# Shaping a minibinder against YgaV

An arginine projects from a helix of the target, offering a binder both a positive charge and a long stalk to pack against. The target is the putative HTH-type transcriptional regulator YgaV from Bacteroidota, possibly one domain of it.

Target sequence: MGITKTIGFSEEINTMADILKALGHPARLSIMQYLANSPSCICNDLVLELPLAQPTISRHLSELKRVGLIQGQISGKNICYCINPQKWNEVLQHLETITVLVSKNKKC

Starting binder, 69 residues: QSKEEEFRAEAQEAATEIMENAADNGENLTEQRARVKGEDIYSMVKNPDDRAMFLRILYEVLADRFANQ

Predicted structure:
């Protein structure tokens, strides 16, 4: 079975693209915003905060966990999640390499 | 409105995502491996009757997907 990564791109670019693809969904962005606004890891409350059935929320959480943007586990009857700050910083550092400063671009 | 219809729609999206992620990573995905991924993804569904119903539907969807490969 061959690798499905796009020919001509580095592993670093393909990995970052996978993370950004996982982030690029309204449900997953909403989850990240909710977690970012919470003072600690959140247990048991996401179903009450999102207009989605629990299986749908579970899939979105799993996708964010797959790429490492969140960390979580089942603890008894509780499900607790928090943002992975190291992975988030990796994303910010990558985006910094392509930061566009307001400058003297006249036309495209 | 039926819960089964909602779960089947979600199961279709889950199967698509499981298979696309495996293809993107060059994983040689079998039907049994896809079932295990689904069990992990949906282990956090709290109501055990809902979890069992959803996984049964997901297994049907996966079987159909792999039968058409």
């Amino acid at each position: 079975m061959g690798i499905t990564k796009t020919i001509g791109f580095s592993e670093e670019i393909n990995t970052m693209a996978d993370i950004l693809k996982a982030l690029g969904h309204p449900a997953r962005l909403s989850i990240m915003q909710y977690l970012a606004n919470s003072p600690s890891c959140i247990c048991n409350d996401l179903v009450l905060e999102l207009p989605l059935a629990q299986p749908t929320i579970s899939r979105h959480l799993s996708e964010l966990k797959r790429v490492g943007l969140i960390q979580g586990q089942i603890s008894g009857k509780n499900i607790c999640y928090c943002i992975n700050p190291q992975k988030w910083n990796e994303v910010l550092q990558h985006l910094e390499t392509i930061t566009v400063l307001v400058s003297k671009n006249k036309k495209c | 409105q039926s819960k089964e219809e909602e779960f089947r729609a979600e199961a279709q999206e889950a199967a698509t995502e499981i298979m696309e992620n495996a293809a993107d990573n060059g994983e040689n995905l079998t039907e049994q491996r896809a079932r295990v991924k689904g069990e992990d993804i949906y282990s956090m569904v709290k109501n055990p009757d809902d979890r069992a119903m959803f996984l049964r539907i997901l297994y049907e969807v996966l079987a159909d997907r792999f039968a058409n490969q």

That arginine, target R59, begins in salt bridges with E10, E13 and E17 on the binder's first helix. All structures and binding outcomes here are computed from modelled interfaces, not measured. Each design makes substitutions in the best design so far, and residues belong to the binder unless marked as the target's.

## Design 1

Q: Does A23S + D24N + Y42N damage the interface?

A: Yes, predicted binding suffers. In helix 1, A23 only grazes target T4, but D24 pairs with target K21. In helix 2, Y42 rests on target P55 and R59. The variant cannot be placed reliably, so blaming the lost charge or ring is an inference.

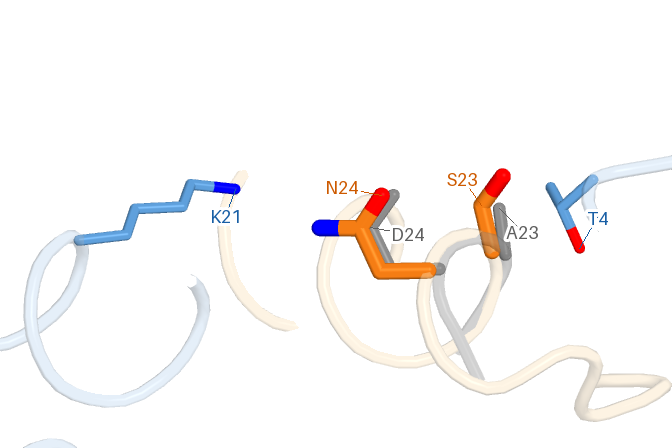
D24N and A23S near target T4 and K21, with old side chains gray, new ones orange and target residues blue. These views use one predicted model apiece and draw its polar contacts as dashes; a bond that most other predictions lack is treated as absent in the text.

## Design 2

Q: Is D64E affinity-enhancing, affinity-reducing or neutral?

A: About neutral, by prediction. Neither acid makes lasting target contact from helix 3, which probably explains the indifference, although V45 gains a contact with target Q54. The substitution is not kept.

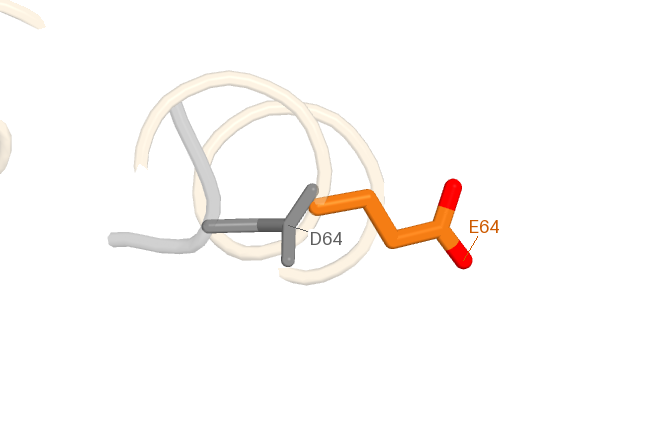
D64E, with no target residue near enough to draw.

## Design 3

Q: What is the binding outcome of A14L + N21D?

A: A predicted reduction. In helix 1, A14 brushes target R59, while N21 hydrogen-bonds to target E63 and leans on target R66. No dependable pose emerges. Leucine might crowd the arginine, or aspartate might repel the glutamate.

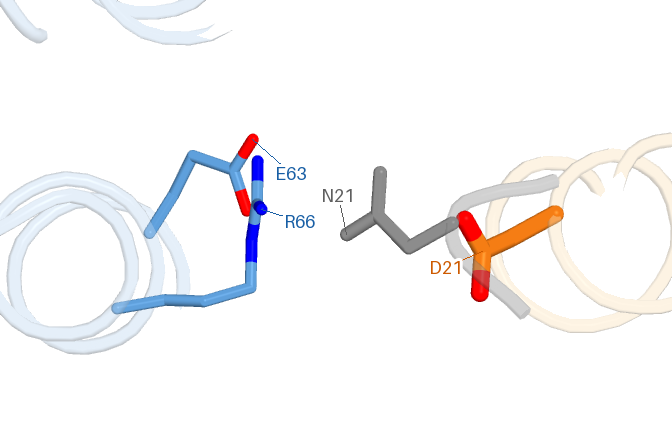
N21D beside target E63 and R66.

## Design 4

Q: If built, would N47D beat the best design so far?

A: Probably not; they are predicted to be about even. This loop position has no steady target partner before or after, so the added charge seemingly has little to act on. N47 stays.

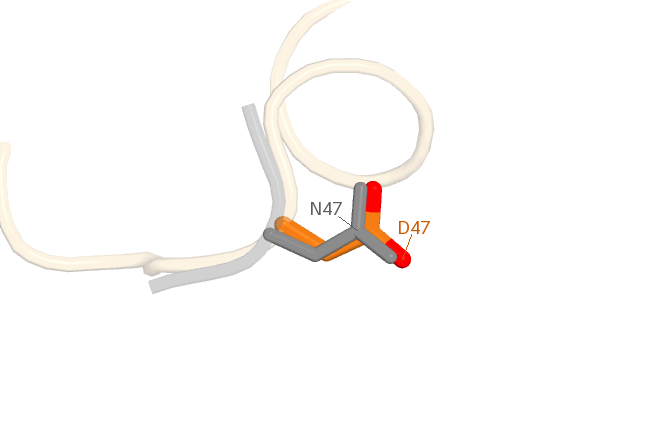
N47D, with no target residue within drawing range.

## Design 5

Q: What happens to binding with E10W + N21W + V45S?

A: It is predicted to go down. E10 pairs with target R59 and hydrogen-bonds to target T56, N21 bonds to target E63, and loop residue V45 touches target P55. Bulky tryptophans may disrupt the polar contacts, and serine offers less nonpolar surface, but the new arrangement is uncertain.

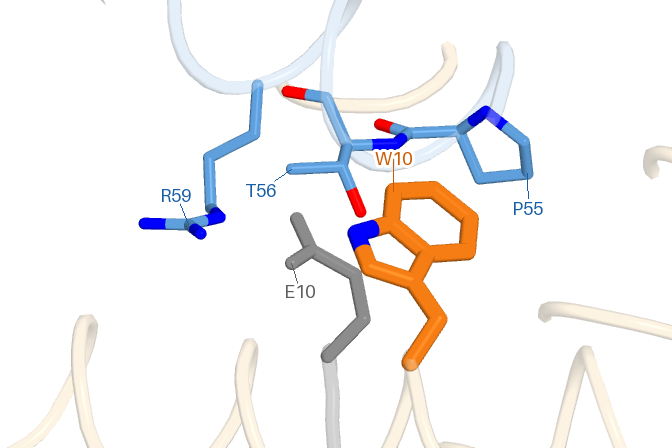
E10W beside target P55, T56 and R59.

## Design 6

Q: Does N28L harm the interface?

A: No, predicted binding holds about level. Neither asparagine nor leucine consistently reaches the target from this loop, so the extra hydrophobic surface apparently goes unused. The starting binder remains the best design so far.

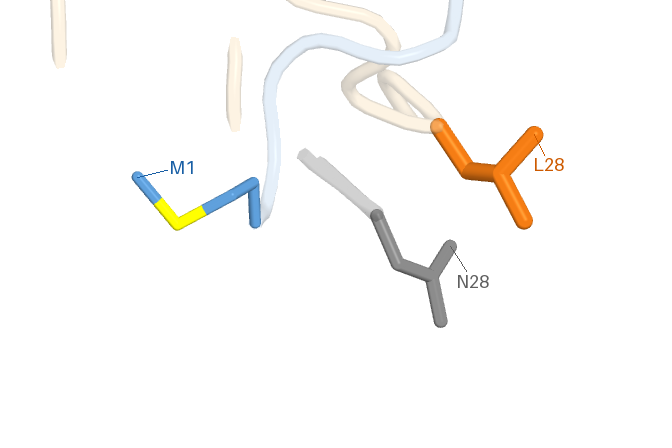
N28L near target M1.

## Design 7

Q: Does E17V + E20K + Y42F enhance affinity, reduce it or leave it alone?

A: It reduces predicted affinity. Valine cannot keep E17's salt bridges to target R28 and R59. E20, also in helix 1, skims target K21, which could repel a lysine. Y42, against target P55 and R59, loses its hydroxyl. Without a trustworthy pose, all three remain suspects.

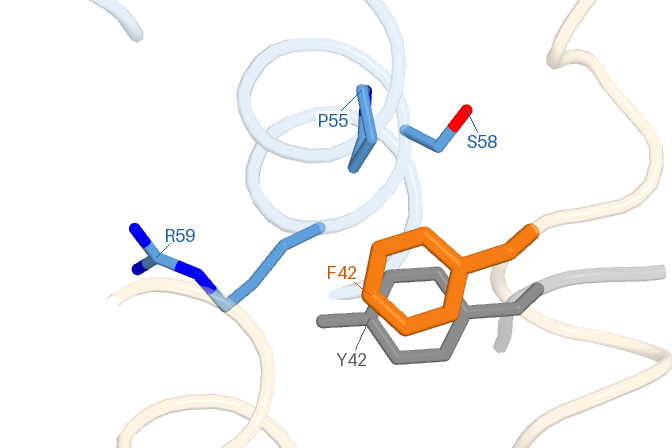
Y42F beside target P55, S58 and R59.

## Design 8

Q: What does E17Y + A23L + M44F do to binding?

A: It brings a predicted improvement, and all three substitutions carry forward. In the loop, M44 packs against target I79 and Y81. F44 keeps those partners and also reaches target C43, N44, Q54, S58 and L61, suggesting that a broad ring fills this partly hydrophobic patch better.

Y17 gives up the salt bridges but lies against target R59 and hydrogen-bonds to target E63, removing a like-charge pairing. L23 has no steady contact. Elsewhere, N21, D24 and I41 each lose a polar interaction. Phenylalanine is a plausible contributor, but its effect is not isolated.

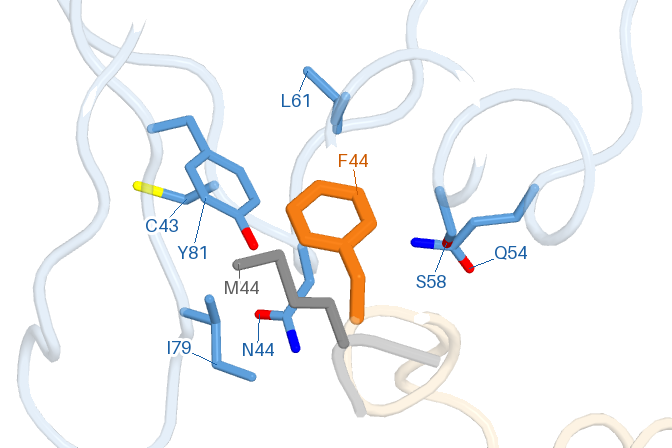
M44F among target C43, N44, Q54, S58, L61, I79 and Y81.

## Design 9

Q: Would D24E + Y42F + F44M outdo the best design so far?

A: Probably not; it is predicted to fall far short. Beforehand, D24 makes backbone hydrogen bonds with target M1 and G2, Y42 meets target P55 and S58, and F44 covers the patch around target I79. Losing the ring at 44 could be costly, though the variant's placement is unresolved.

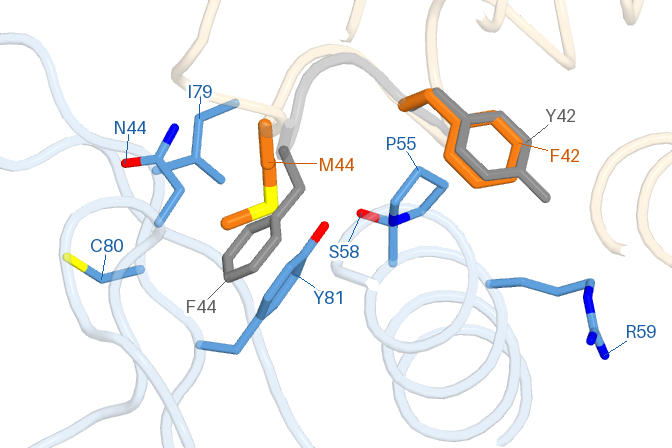
F44M and Y42F laid onto the earlier pose, near target N44, P55, S58, R59, I79 and Y81.

## Design 10

Q: How does binding respond to E10L + K46L?

A: It is predicted to drop sharply. E10 bonds to target T56 and R59, while loop residue K46 lies along target N44 and D45 and hydrogen-bonds to target N78. No convincing complex emerges, but leucine side chains cannot make those polar bonds, which may explain the loss.

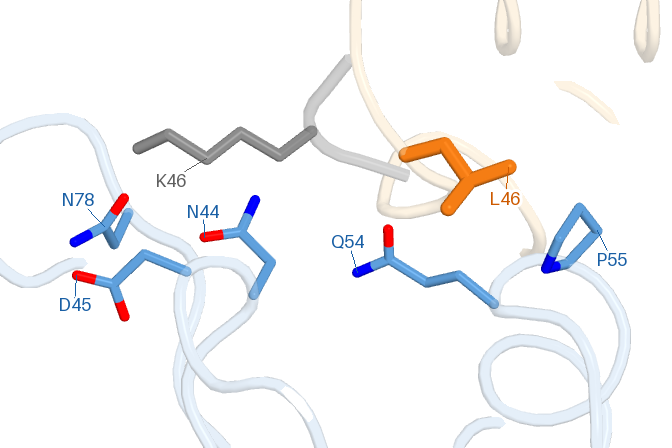
K46L laid onto the earlier pose, near target N44, D45, Q54, P55 and N78.

## Design 11

Q: Does Y17E + F54I damage the interface?

A: No, predicted binding benefits, and both substitutions are kept. E17 trades tyrosine's hydrogen bonds for a salt bridge to target R59, despite the like charge of target E63 nearby. In helix 3, I54 touches target P55 as F54 did. The pose shifts, and E13 and D24 regain salt bridges with target R59 and K21, respectively. Better charge pairing may help, but neither substitution can claim sole credit.

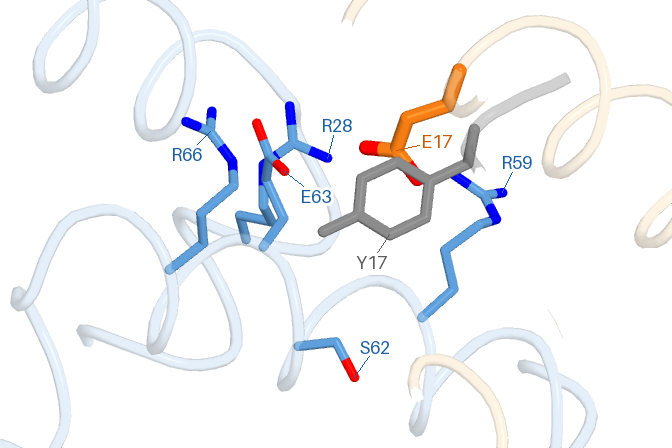
Y17E among target R28, R59, S62, E63 and R66.

## Design 12

Q: Is E10D + E13D + F44M affinity-enhancing, affinity-reducing or neutral?

A: Strongly affinity-reducing, by prediction. Both shorter acids still pair with target R59, and D13 adds a hydrogen bond to target H25, but D10 loses packing against target P55 and R59. M44 keeps target L61, S62 and Y81 while losing target S58 and I79. Retained charge apparently cannot offset thinner packing.

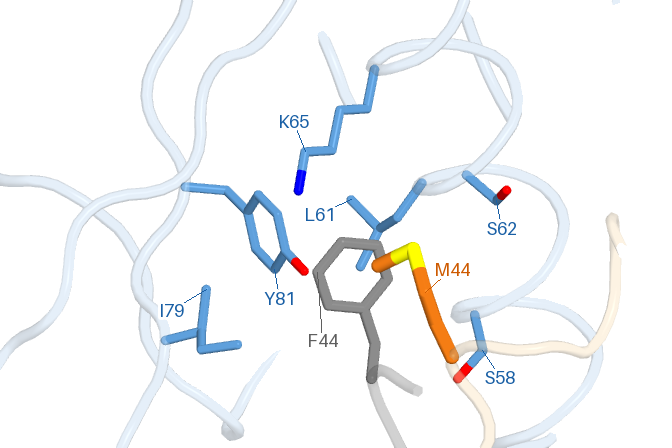
F44M among target S58, L61, S62, K65, I79 and Y81.

## Design 13

Q: What is the binding outcome of K3R?

A: A predicted improvement, making this the best design so far. Neither side chain steadily contacts the target from the start of helix 1. Elsewhere, F44 gains contacts with target C43 and N44, while E13 loses its salt bridge and I41 and K46 lose hydrogen bonds. The contacts do not clearly explain the gain.

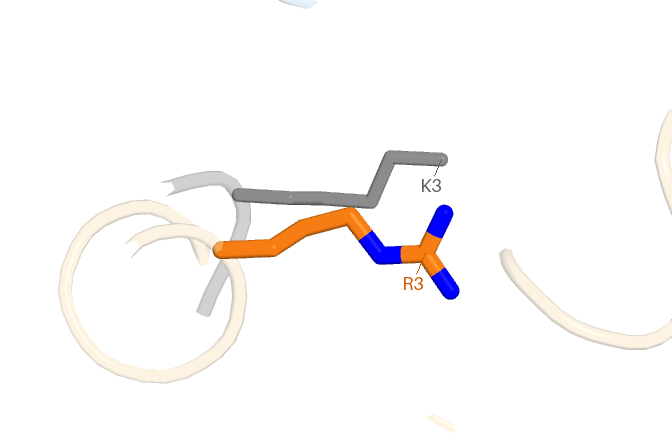
K3R, with no target residue close enough to show.

## Design 14

Q: If built, would E13S + I41E + V45R beat the best design so far?

A: Probably not; predicted binding is far weaker. E13 now only brushes target R59, but I41 in helix 2 sits against target R59 and S62, and V45 against target P55. Charges may fit poorly at these two packing positions, though the modelled pose is too uncertain to tell.

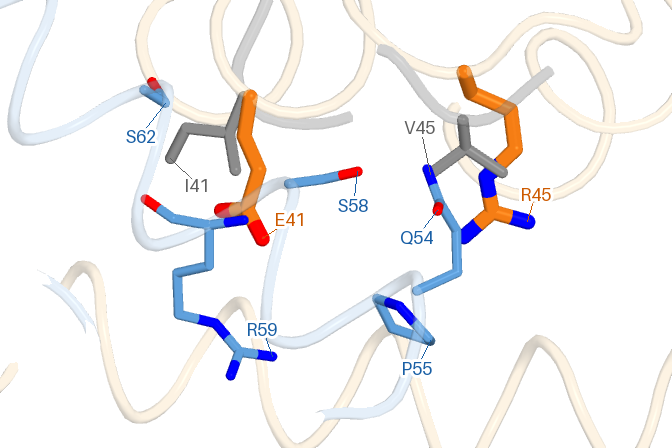
I41E and V45R near target Q54, P55, S58, R59 and S62.

## Design 15

Q: What happens to binding with N21D + I41V + F44M?

A: It is predicted to fall steeply. In a shifted pose, residue 21 leaves target E63 and R66 for a salt bridge with target K21. The smaller V41 stops packing against target S62. M44 loses target I42, C43, N44, S58 and I79, while picking up target S62 and K65. Reduced packing plausibly outweighs the new contacts.

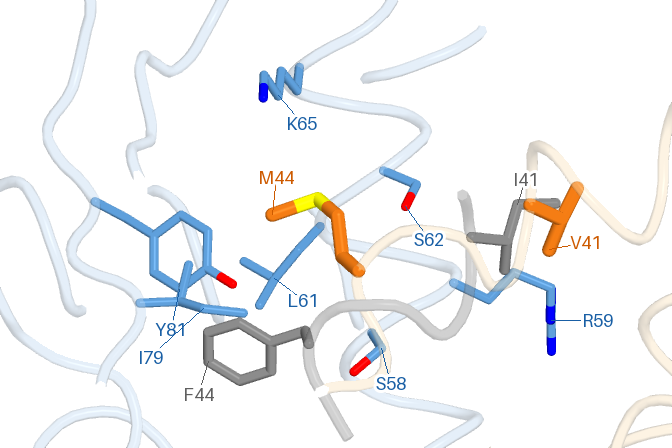
F44M and I41V near target S58, R59, L61, S62, K65, I79 and Y81.

## Design 16

Q: Does S43P harm the interface?

A: Yes, predicted binding suffers greatly. Loop residue S43 lightly touches target S58 and I79, whereas proline presses on target S62. Despite polar gains at E13 and N21, E17 loses packing on target R59, D24 its bridge to target K5, and F44 its contact with target C43. Proline restricts the backbone and lacks an amide hydrogen, so it may distort the loop.

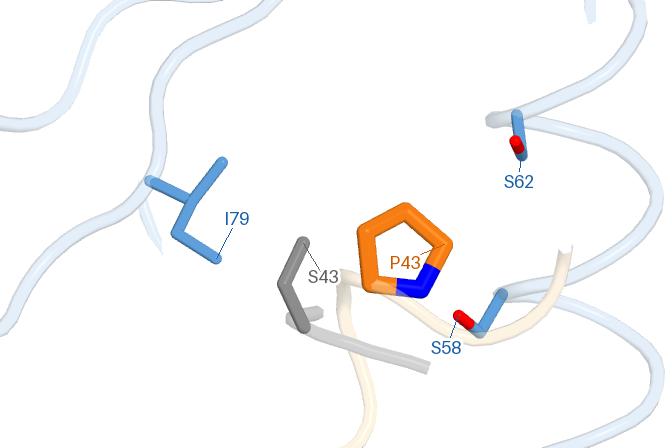
S43P near target S58, S62 and I79.

## What this target wants

The overall best is design 13, which carries K3R + A23L + M44F + F54I and is predicted to bind far better than the start, with a confidently modelled interface.

Final sequence: QSREEEFRAEAQEAATEIMENALDNGENLTEQRARVKGEDIYSFVKNPDDRAMILRILYEVLADRFANQ

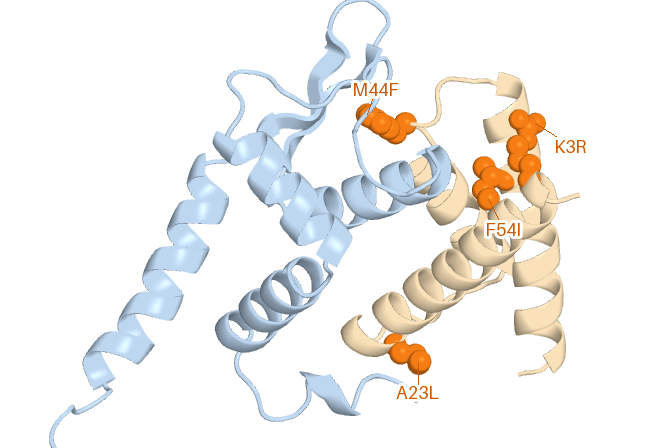
The final complex, with the target pale blue, the binder pale orange and side chains that differ from the start as orange spheres.

The predictions favor glutamates at binder positions 10 and 17 around target R59, a neutral hydrogen-bonding residue at 21 beside target E63, and an acid at 24 for target K5 and K21. They favor phenylalanine at 44 against target L61, I79 and Y81, isoleucine at 41 against target R59 and S62, and lysine at 46 reaching target N78. Aromatic or aliphatic side chains at binder positions 7, 42, 45 and 54 surround target P55.

They disfavor proline at 43, and every combination that restores methionine at 44 fares far worse. Combinations that replace E10, N21 or Y42, or put charges at 41 and 45, also lose ground, though the individual effects remain inferences. The substitutions tried at 28, 47 and 64 offer no clear predicted benefit.